The target is a ribosomal protein S18 acetylase RimI-like enzyme from Bacillales, possibly only one domain of it: MLYIKELQEEDTKEAGRFLLATMEEAFPHPLSETARLDALYMNERLVQPQRTAVFGAYIDGEAAGTIAVRPYDDRIASIEGRYELKETCEIIKCYVDPAMRKKGIGTALLRELLHFCRQNDYHMLYLHTQLFLEGGLSFWKKQGFSVVAEENDEWETVHMEGKLATIEQVVQKTETNAAGN
The binder is a 65-residue minibinder, which starts as: MRREDRDRAAEEIREFVRRNPTFHSGDYFVVDGNYYRAHRDDDDDRARLTVEDEDGDESEVDFTL

Structure prediction before any mutation:
Amino acid sequence: MLYIKELQEEDTKEAGRFLLATMEEAFPHPLSETARLDALYMNERLVQPQRTAVFGAYIDGEAAGTIAVRPYDDRIASIEGRYELKETCEIIKCYVDPAMRKKGIGTALLRELLHFCRQNDYHMLYLHTQLFLEGGLSFWKKQGFSVVAEENDEWETVHMEGKLATIEQVVQKTETNAAGN
Amino acid sequence: MRREDRDRAAEEIREFVRRNPTFHSGDYFVVDGNYYRAHRDDDDDRARLTVEDEDGDESEVDFTL
Repeated sequence: MLYIKELQEEDTKEAGRFLLATMEEAFPHPLSETARLDALYMNERLVQPQRTAVFGAYIDGEAAGTIAVRPYDDRIASIEGRYELKETCEIIKCYVDPAMRKKGIGTALLRELLHFCRQNDYHMLYLHTQLFLEGGLSFWKKQGFSVVAEENDEWETVHMEGKLATIEQVVQKTETNAAGN
Repeated sequence: MRREDRDRAAEEIREFVRRNPTFHSGDYFVVDGNYYRAHRDDDDDRARLTVEDEDGDESEVDFTL
């Protein structure tokens, strides 16, 4: 049984340890200071701010994945001014335990994030991923996200977007037709 | 969703919630590829768990100690 919840203060130490360990294994470079602080101070940075949340996935009581959402802040020069800030969120910290992939965990986390987005008046979803993250780009494309820009930098950064209504339709349709992938 | 499948999922979710004090009403479950929300309603004398499927249909189960 897969259990998905919005994380509260009492959940953030365990989930933070999971997130930190998972990011350290996934990245070929040392983590940024921001990435470390988001994991170590998850409650203050990702749970307590307004219109912001972290969702955790659990199998047999063990942390198996995370996803987070926050207001988009238009900090990225290559796409500056593209989005209406009041209706745009950023998806961050989407990581699934490599040993538990292909069990629908990422989709289940995204589904709960979409529900939060609807309740918080987000209509546009922004994210970035890196091409070296195994399976990341293909996962987001399958959910209905589209590539907006590529930085062609040493981080192999790809910017992606999706309208909430489009992503909801794709995710709902996929889940009603698929058993476990 | 079929009532029998939802009722079976509700029993499994009840047993999970009984042993997991971090559960909150509205939390989400995947059982046999199907999605459910669970809501706990406590009265003075008893607790109940309402389990809602994707169609909005509900099953209700009582807690026992």
The structures, and the direction of every change in binding, are computed predictions that no measurement has confirmed.

The first variant carries the mutation Asp27→Val, on the binder's first strand. Its predicted affinity is lower than that of the starting design. Asp27 hydrogen-bonds to the target's Tyr3 and lies against Tyr3 and Lys5, whereas Val27 has no reliably placed contacts in the model. A likely reason is that valine offers neither a charge for Lys5 nor a side-chain hydrogen bond. Asp27 stays, and the starting design remains the best so far.

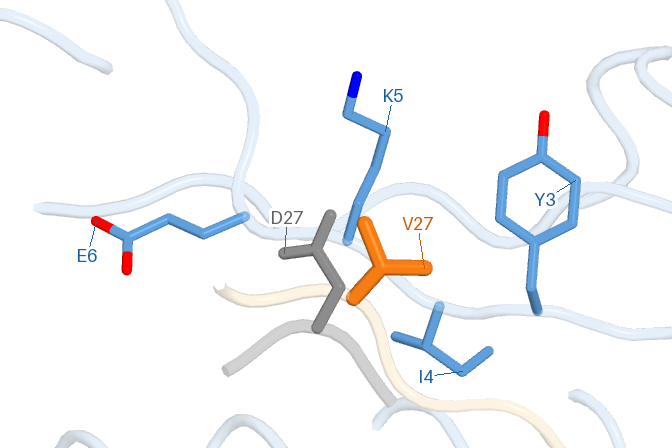
Close-up of Asp27→Val, with the old side chain gray, the new one orange and the target's residues, including Tyr3 and Lys5, blue. Here and below, any dashes link polar atoms that lie close in one sampled model; the text follows the consensus of the predictions, so the two can differ.

The next variant has Glu54→Asp, in a binder loop. Predicted binding is improved. The shorter acid keeps the salt bridge to the target's Arg111 and still sits near Glu175, a like charge. Elsewhere, the binder's Tyr28 gains a contact with the target's Glu112. These contacts account for little of the gain; perhaps an acid of this length simply suits the spot better. Asp54 is carried forward in the new best design so far.

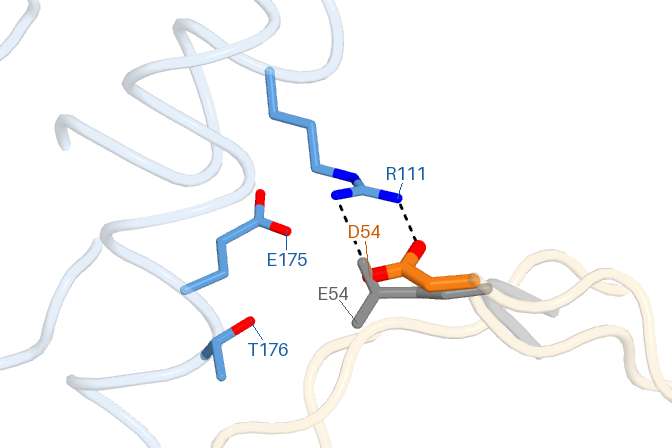
Close-up of Glu54→Asp, with the target's Arg111, Glu175 and Thr176.

Two loop mutations come together in the following variant, Thr22→Ser and His24→Arg. The pair is predicted to strengthen binding. Ser22 keeps the hydrogen bond that the backbone of residue 22 makes to the target's Lys5. His24 has only slight contact with the target's Tyr3 and Lys5, while Arg24 lies against Gln8; Tyr28 loses its contact with Glu112. The longer arginine probably reaches a polar patch that histidine does not, though the two mutations are not separated. Both are kept, giving a new best design so far.

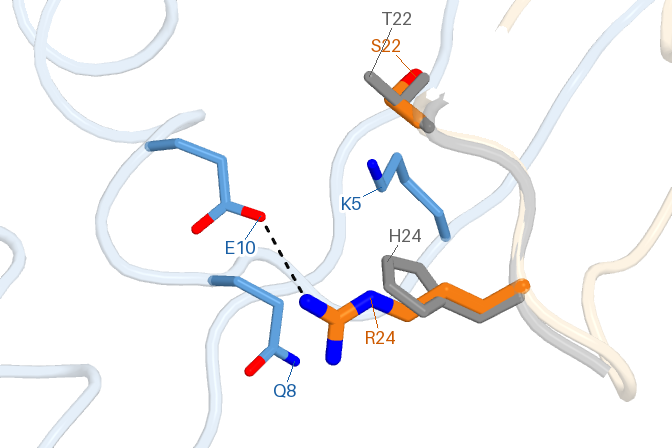
Close-up of His24→Arg and Thr22→Ser, with the target's Lys5, Gln8 and Glu10.

Ile13→Gln, Arg24→Asn and Asp27→Gly make up the next variant. Predicted affinity is much lower than that of the best design so far. In that design, Ile13, on the helix, just grazes the target's Met1, Arg24 rests on Gln8, and Asp27 bonds to Tyr3. None of the three replacements is placed with confidence. Glycine has no side chain with which to replace aspartate's interactions, which may be part of the loss, but the shares of the three cannot be told apart. None is kept.

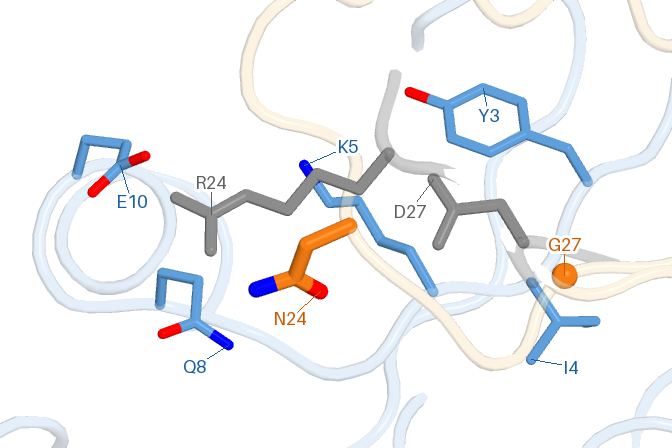
Close-up of Asp27→Gly and Arg24→Asn, with the target's Tyr3, Lys5, Gln8 and Glu10.

Another variant combines Arg24→His, which restores the starting residue, with Phe29→Tyr on the first strand. Predicted binding is greatly reduced. Phe29 packs against the target's Met1 and Tyr3, and Arg24 against Gln8; the model settles on no position for either new side chain. Tyrosine's added hydroxyl may sit poorly in a largely hydrophobic contact, but the return to histidine could matter as well. Arg24 and Phe29 both stay.

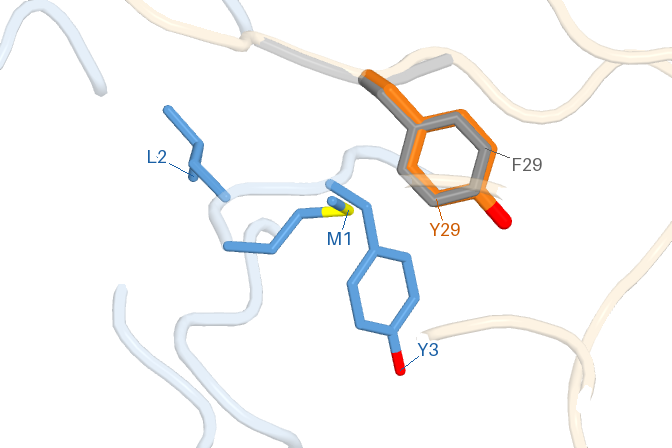
Close-up of Phe29→Tyr, with the target's Met1, Leu2 and Tyr3.

Asp27→Val now comes up again, this time alongside Ser22, Arg24 and Asp54. The mutation is predicted to weaken binding by a large margin. As before, Asp27 bonds to and packs against the target's Tyr3, and Val27 has no dependable pose. Because this is a single mutation, the loss belongs to position 27, and it fits the idea that a polar, acidic side chain is useful there. Asp27 is retained.

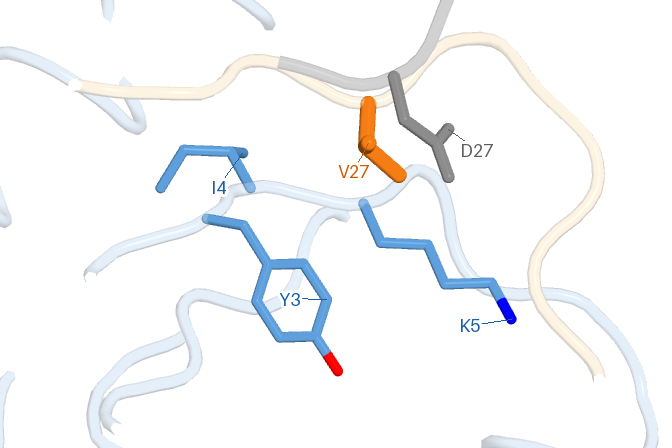
Close-up of Asp27→Val in the later design, with the target's Tyr3, Ile4 and Lys5.

In the next variant, Arg24→Thr joins Tyr28→Trp. Predicted affinity is far lower. Thr24 makes only a faint contact with the target's Tyr3, in place of arginine's packing on Gln8. Trp28 keeps the backbone pairing with Ile4, but gives up tyrosine's packing on Ile4 and Arg111 and its hydrogen bond to Arg111, gaining a hydrogen bond and packing at Glu112 instead. The shorter, uncharged threonine probably reaches less of the target, though tryptophan's bulk may also cost something. The best design so far is unchanged.

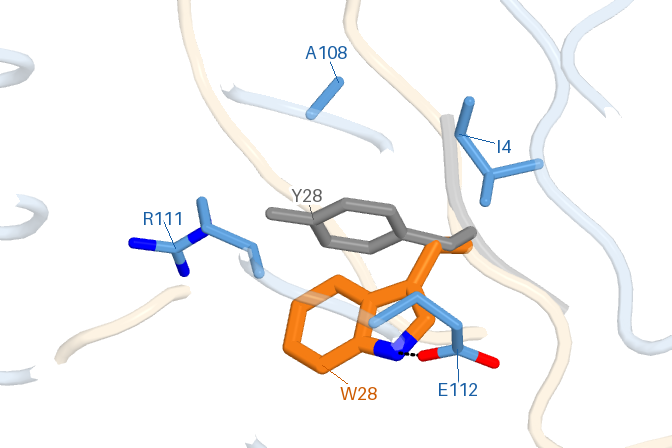
Close-up of Tyr28→Trp, with the target's Ile4, Ala108, Arg111 and Glu112.

Ser22→Asp and Asp27→Pro follow as a pair. Predicted binding is strongly reduced. The backbone of Ser22 hydrogen-bonds to the target's Lys5, and Asp27 contacts Tyr3; neither replacement has a trustworthy pose. Proline lacks both the acid and a backbone N–H, so it is a doubtful choice within a strand, but the effect of Asp22 cannot be separated from it. Ser22 and Asp27 remain.

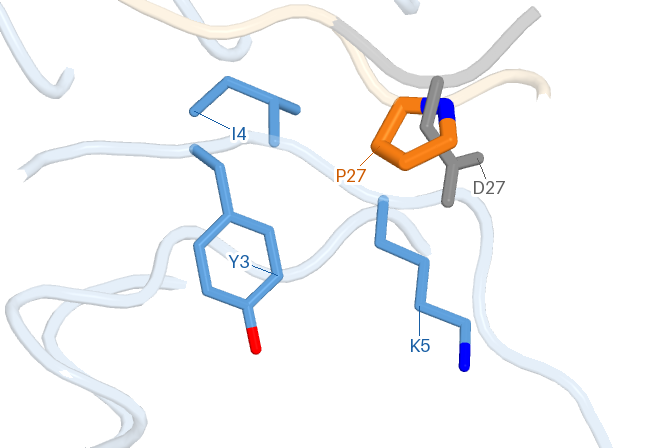
Close-up of Asp27→Pro, with the target's Tyr3, Ile4 and Lys5.

Gly26→Ala and Arg37→Lys are tested together next, one on each strand. This variant has much lower predicted affinity. Gly26 lightly touches the target's Glu112, and Arg37 forms a salt bridge with the same residue. Lysine keeps the positive charge, so loss of charge cannot be the explanation, and with neither new residue confidently placed, the contacts do not supply another. Neither mutation is kept.

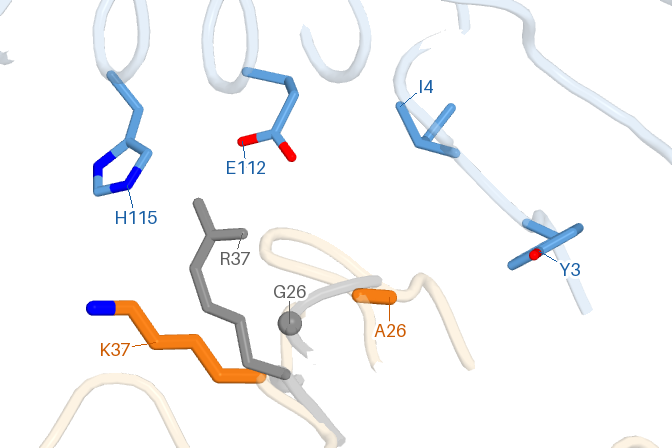
Close-up of Gly26→Ala and Arg37→Lys, with the variant laid onto the earlier design's pose and the target's Tyr3, Ile4, Glu112 and His115 shown.

A single mutation on the second strand follows, Tyr35→Phe. It is predicted to weaken binding. Tyr35 packs on the target's Ala108 and Arg111; Phe35 does the same and also touches Glu175. The contact list therefore does not show the cost. The only group removed is the hydroxyl, which may be useful among charged neighbors. Tyr35 stays.

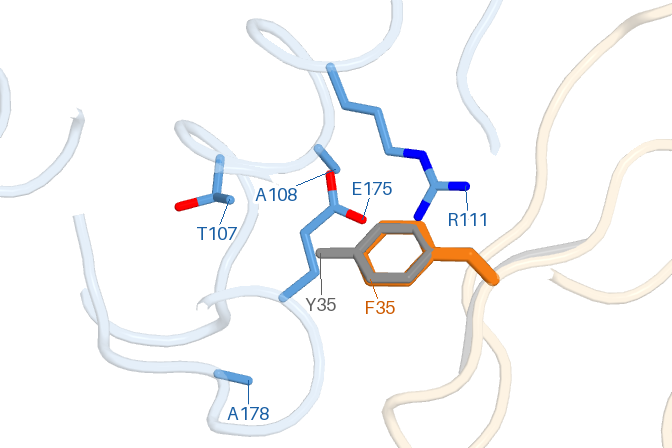
Close-up of Tyr35→Phe, with the target's Ala108, Arg111 and Glu175.

The next variant brings together Phe16→Leu, Arg37→Leu and Asp54→Pro. Predicted binding falls far below that of the best design so far. Phe16, on the helix, packs on the target's Met1 and Tyr3, Arg37 forms a salt bridge with Glu112, and Asp54 forms one with Arg111. No replacement has a confident pose. Two of the mutations remove a charge that pairs with the target, a plausible cause, although the loss cannot be divided among the three. All are dropped.

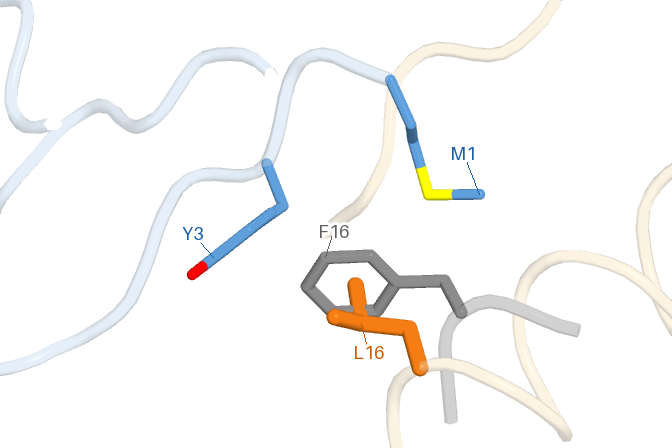
Close-up of Phe16→Leu, with the target's Met1 and Tyr3.

Arg19→Glu on the helix, Tyr28→Val on the first strand and His39→Tyr on the second are then combined. Predicted affinity is much higher. Residues 19 and 39 have no steady contact with the target before or after. Val28 keeps the backbone pairing with Ile4 and touches Glu112, while tyrosine's packing on Ile4 and Arg111 and its hydrogen bond to Arg111 disappear. Fewer contacts thus accompany a better prediction; a compact, branched side chain may suit this strand, but the three are not tested separately. All three are carried into the new best design so far.

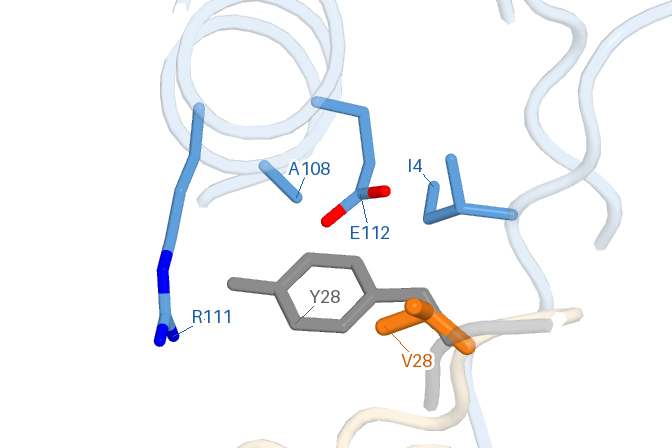
Close-up of Tyr28→Val, with the target's Ile4, Ala108, Arg111 and Glu112.

On this background, Asp27→Asn is paired with Tyr35→Glu. Predicted binding is greatly reduced. Asp27 bonds to the target's Tyr3 and packs on Tyr3 and Lys5, and Tyr35 packs on Ala108, Arg111 and Glu175; the new side chains are not reliably placed. Asparagine gives up the negative charge near Lys5, while Glu35 brings one near Glu175, so either could hurt. Asp27 and Tyr35 are kept.

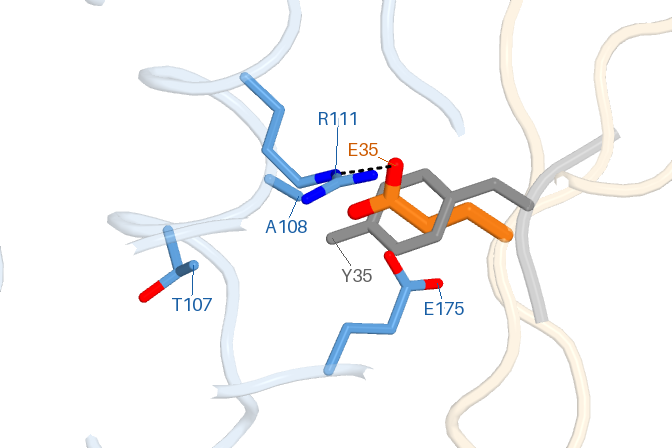
Close-up of Tyr35→Glu, with the target's Ala108, Arg111 and Glu175.

Val30→Leu, Tyr35→Met and Arg37→Lys form another triple variant. The combination is predicted to weaken binding severely. Leu30 keeps both the backbone pairing and the packing at the target's Leu2. Met35 still packs on Ala108 and Arg111 but loses Glu175, and Lys37 only brushes Glu112, without arginine's salt bridge. Asp27 also exchanges its Tyr3 contacts for a salt bridge with Lys5. The weaker hold on Glu112 may contribute, but no single mutation can be blamed. None is adopted.

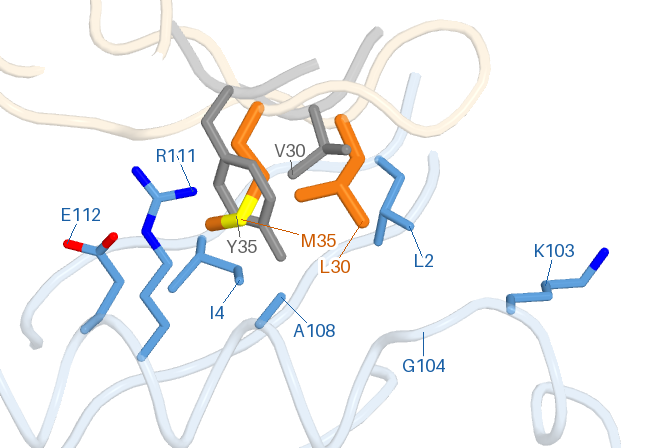
Close-up of Tyr35→Met and Val30→Leu, with the target's Leu2, Ala108, Arg111 and Glu112.

Phe29→Trp is tried alone. Its predicted affinity is lower. Trp29 still packs on the target's Met1 and Tyr3, so the differences lie elsewhere. Salt bridges from Arg24 to Glu10 and from Asp54 to Arg111 are lost; Arg37 gains a hydrogen bond to His115, Glu52 a salt bridge to Arg111, and the backbone of Asp54 a hydrogen bond to Thr176. The larger ring may disturb its surroundings. Phe29 remains.

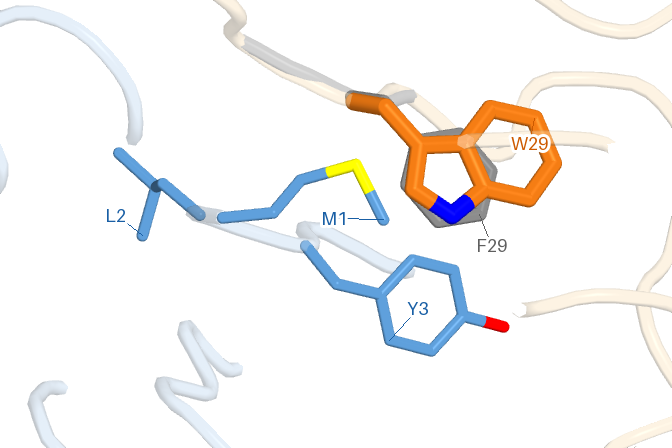
Close-up of Phe29→Trp, with the target's Met1, Leu2 and Tyr3.

Val28→Phe comes next, also alone. Predicted binding is much reduced, even though the contacts increase: Phe28 keeps the backbone pairing with the target's Ile4 and packs on Ile4, Arg111 and Glu112, where valine touches only Glu112. Arg37 also packs on His115. The contacts do not explain the loss; a bulky nonpolar ring may be a poor neighbor for two charged residues. Val28 is kept.

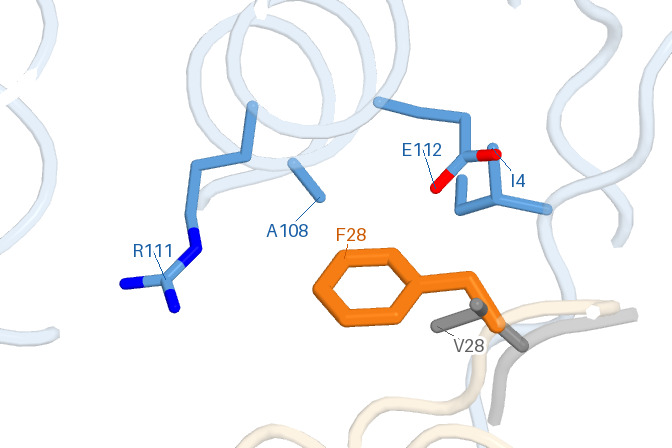
Close-up of Val28→Phe, with the target's Ile4, Ala108, Arg111 and Glu112.

The same Val28→Phe is then joined by Ala10→Leu on the helix. Predicted affinity is again far lower than that of the best design so far. Residue 10 has no steady contact with the target as alanine or leucine, and Phe28 makes the same contacts as it does alone. The phenylalanine could account for the loss, though any effect of Leu10 is unresolved. Neither mutation is carried forward.

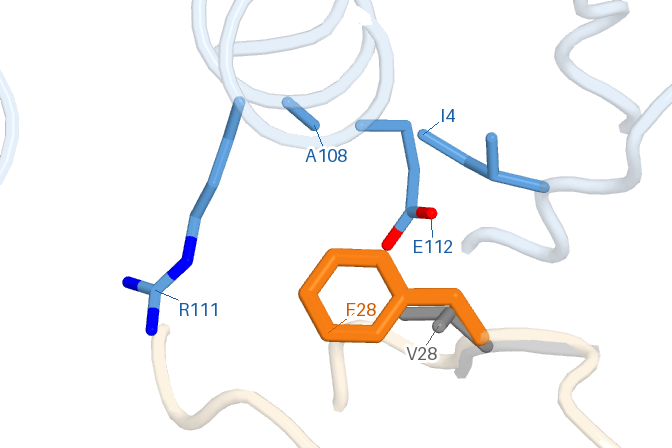
Close-up of Val28→Phe in the variant with Ala10→Leu, with the target's Ile4, Ala108, Arg111 and Glu112.

The best design overall is therefore the one carrying Arg19→Glu, Thr22→Ser, His24→Arg, Tyr28→Val, His39→Tyr and Glu54→Asp, with a much higher predicted affinity than the starting design: MRREDRDRAAEEIREFVRENPSFRSGDVFVVDGNYYRAYRDDDDDRARLTVEDDDGDESEVDFTL

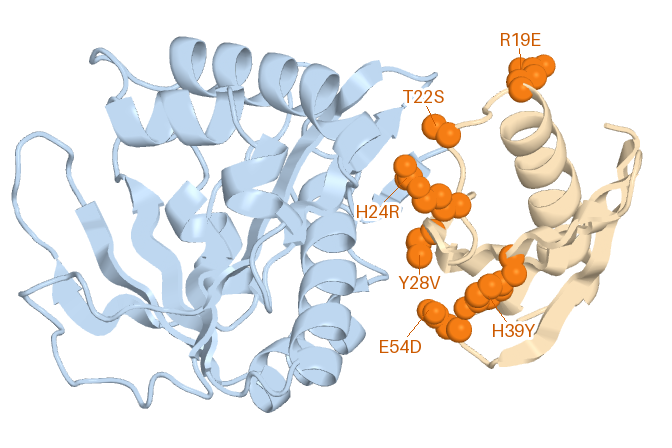
The whole final complex, with the target pale blue, the binder pale orange and the side chains that differ from the start shown as orange spheres.

For this target, the predictions favor a binder whose first strand pairs with the target strand through Leu2 and Ile4, flanked by charges that match their partners. Position 27 most clearly wants aspartate, beside Tyr3 and Lys5: valine alone is predicted to weaken binding in two backgrounds, and every combination that replaces the aspartate also loses. At 28, valine is favored over phenylalanine, and packing on more residues does not make the larger ring better. Position 29 favors phenylalanine against Met1 and Tyr3; tryptophan alone lowers the prediction, while the evidence against tyrosine is shared with a second mutation.

At 35, tyrosine is favored over phenylalanine, so the hydroxyl seems worth keeping. Arginine at 37, facing Glu112, and arginine at 24, near Gln8, Glu10 and Asp11, both look useful, but their replacements were only tested in combinations. Aspartate at 54 is favored over glutamate opposite Arg111. Phe16 on Met1 and Tyr3 also looks worth keeping, with the same doubt about combined mutations. What the predictions advise against is removing the acid at 27, enlarging the side chain at 28, and judging a mutation by its number of contacts alone.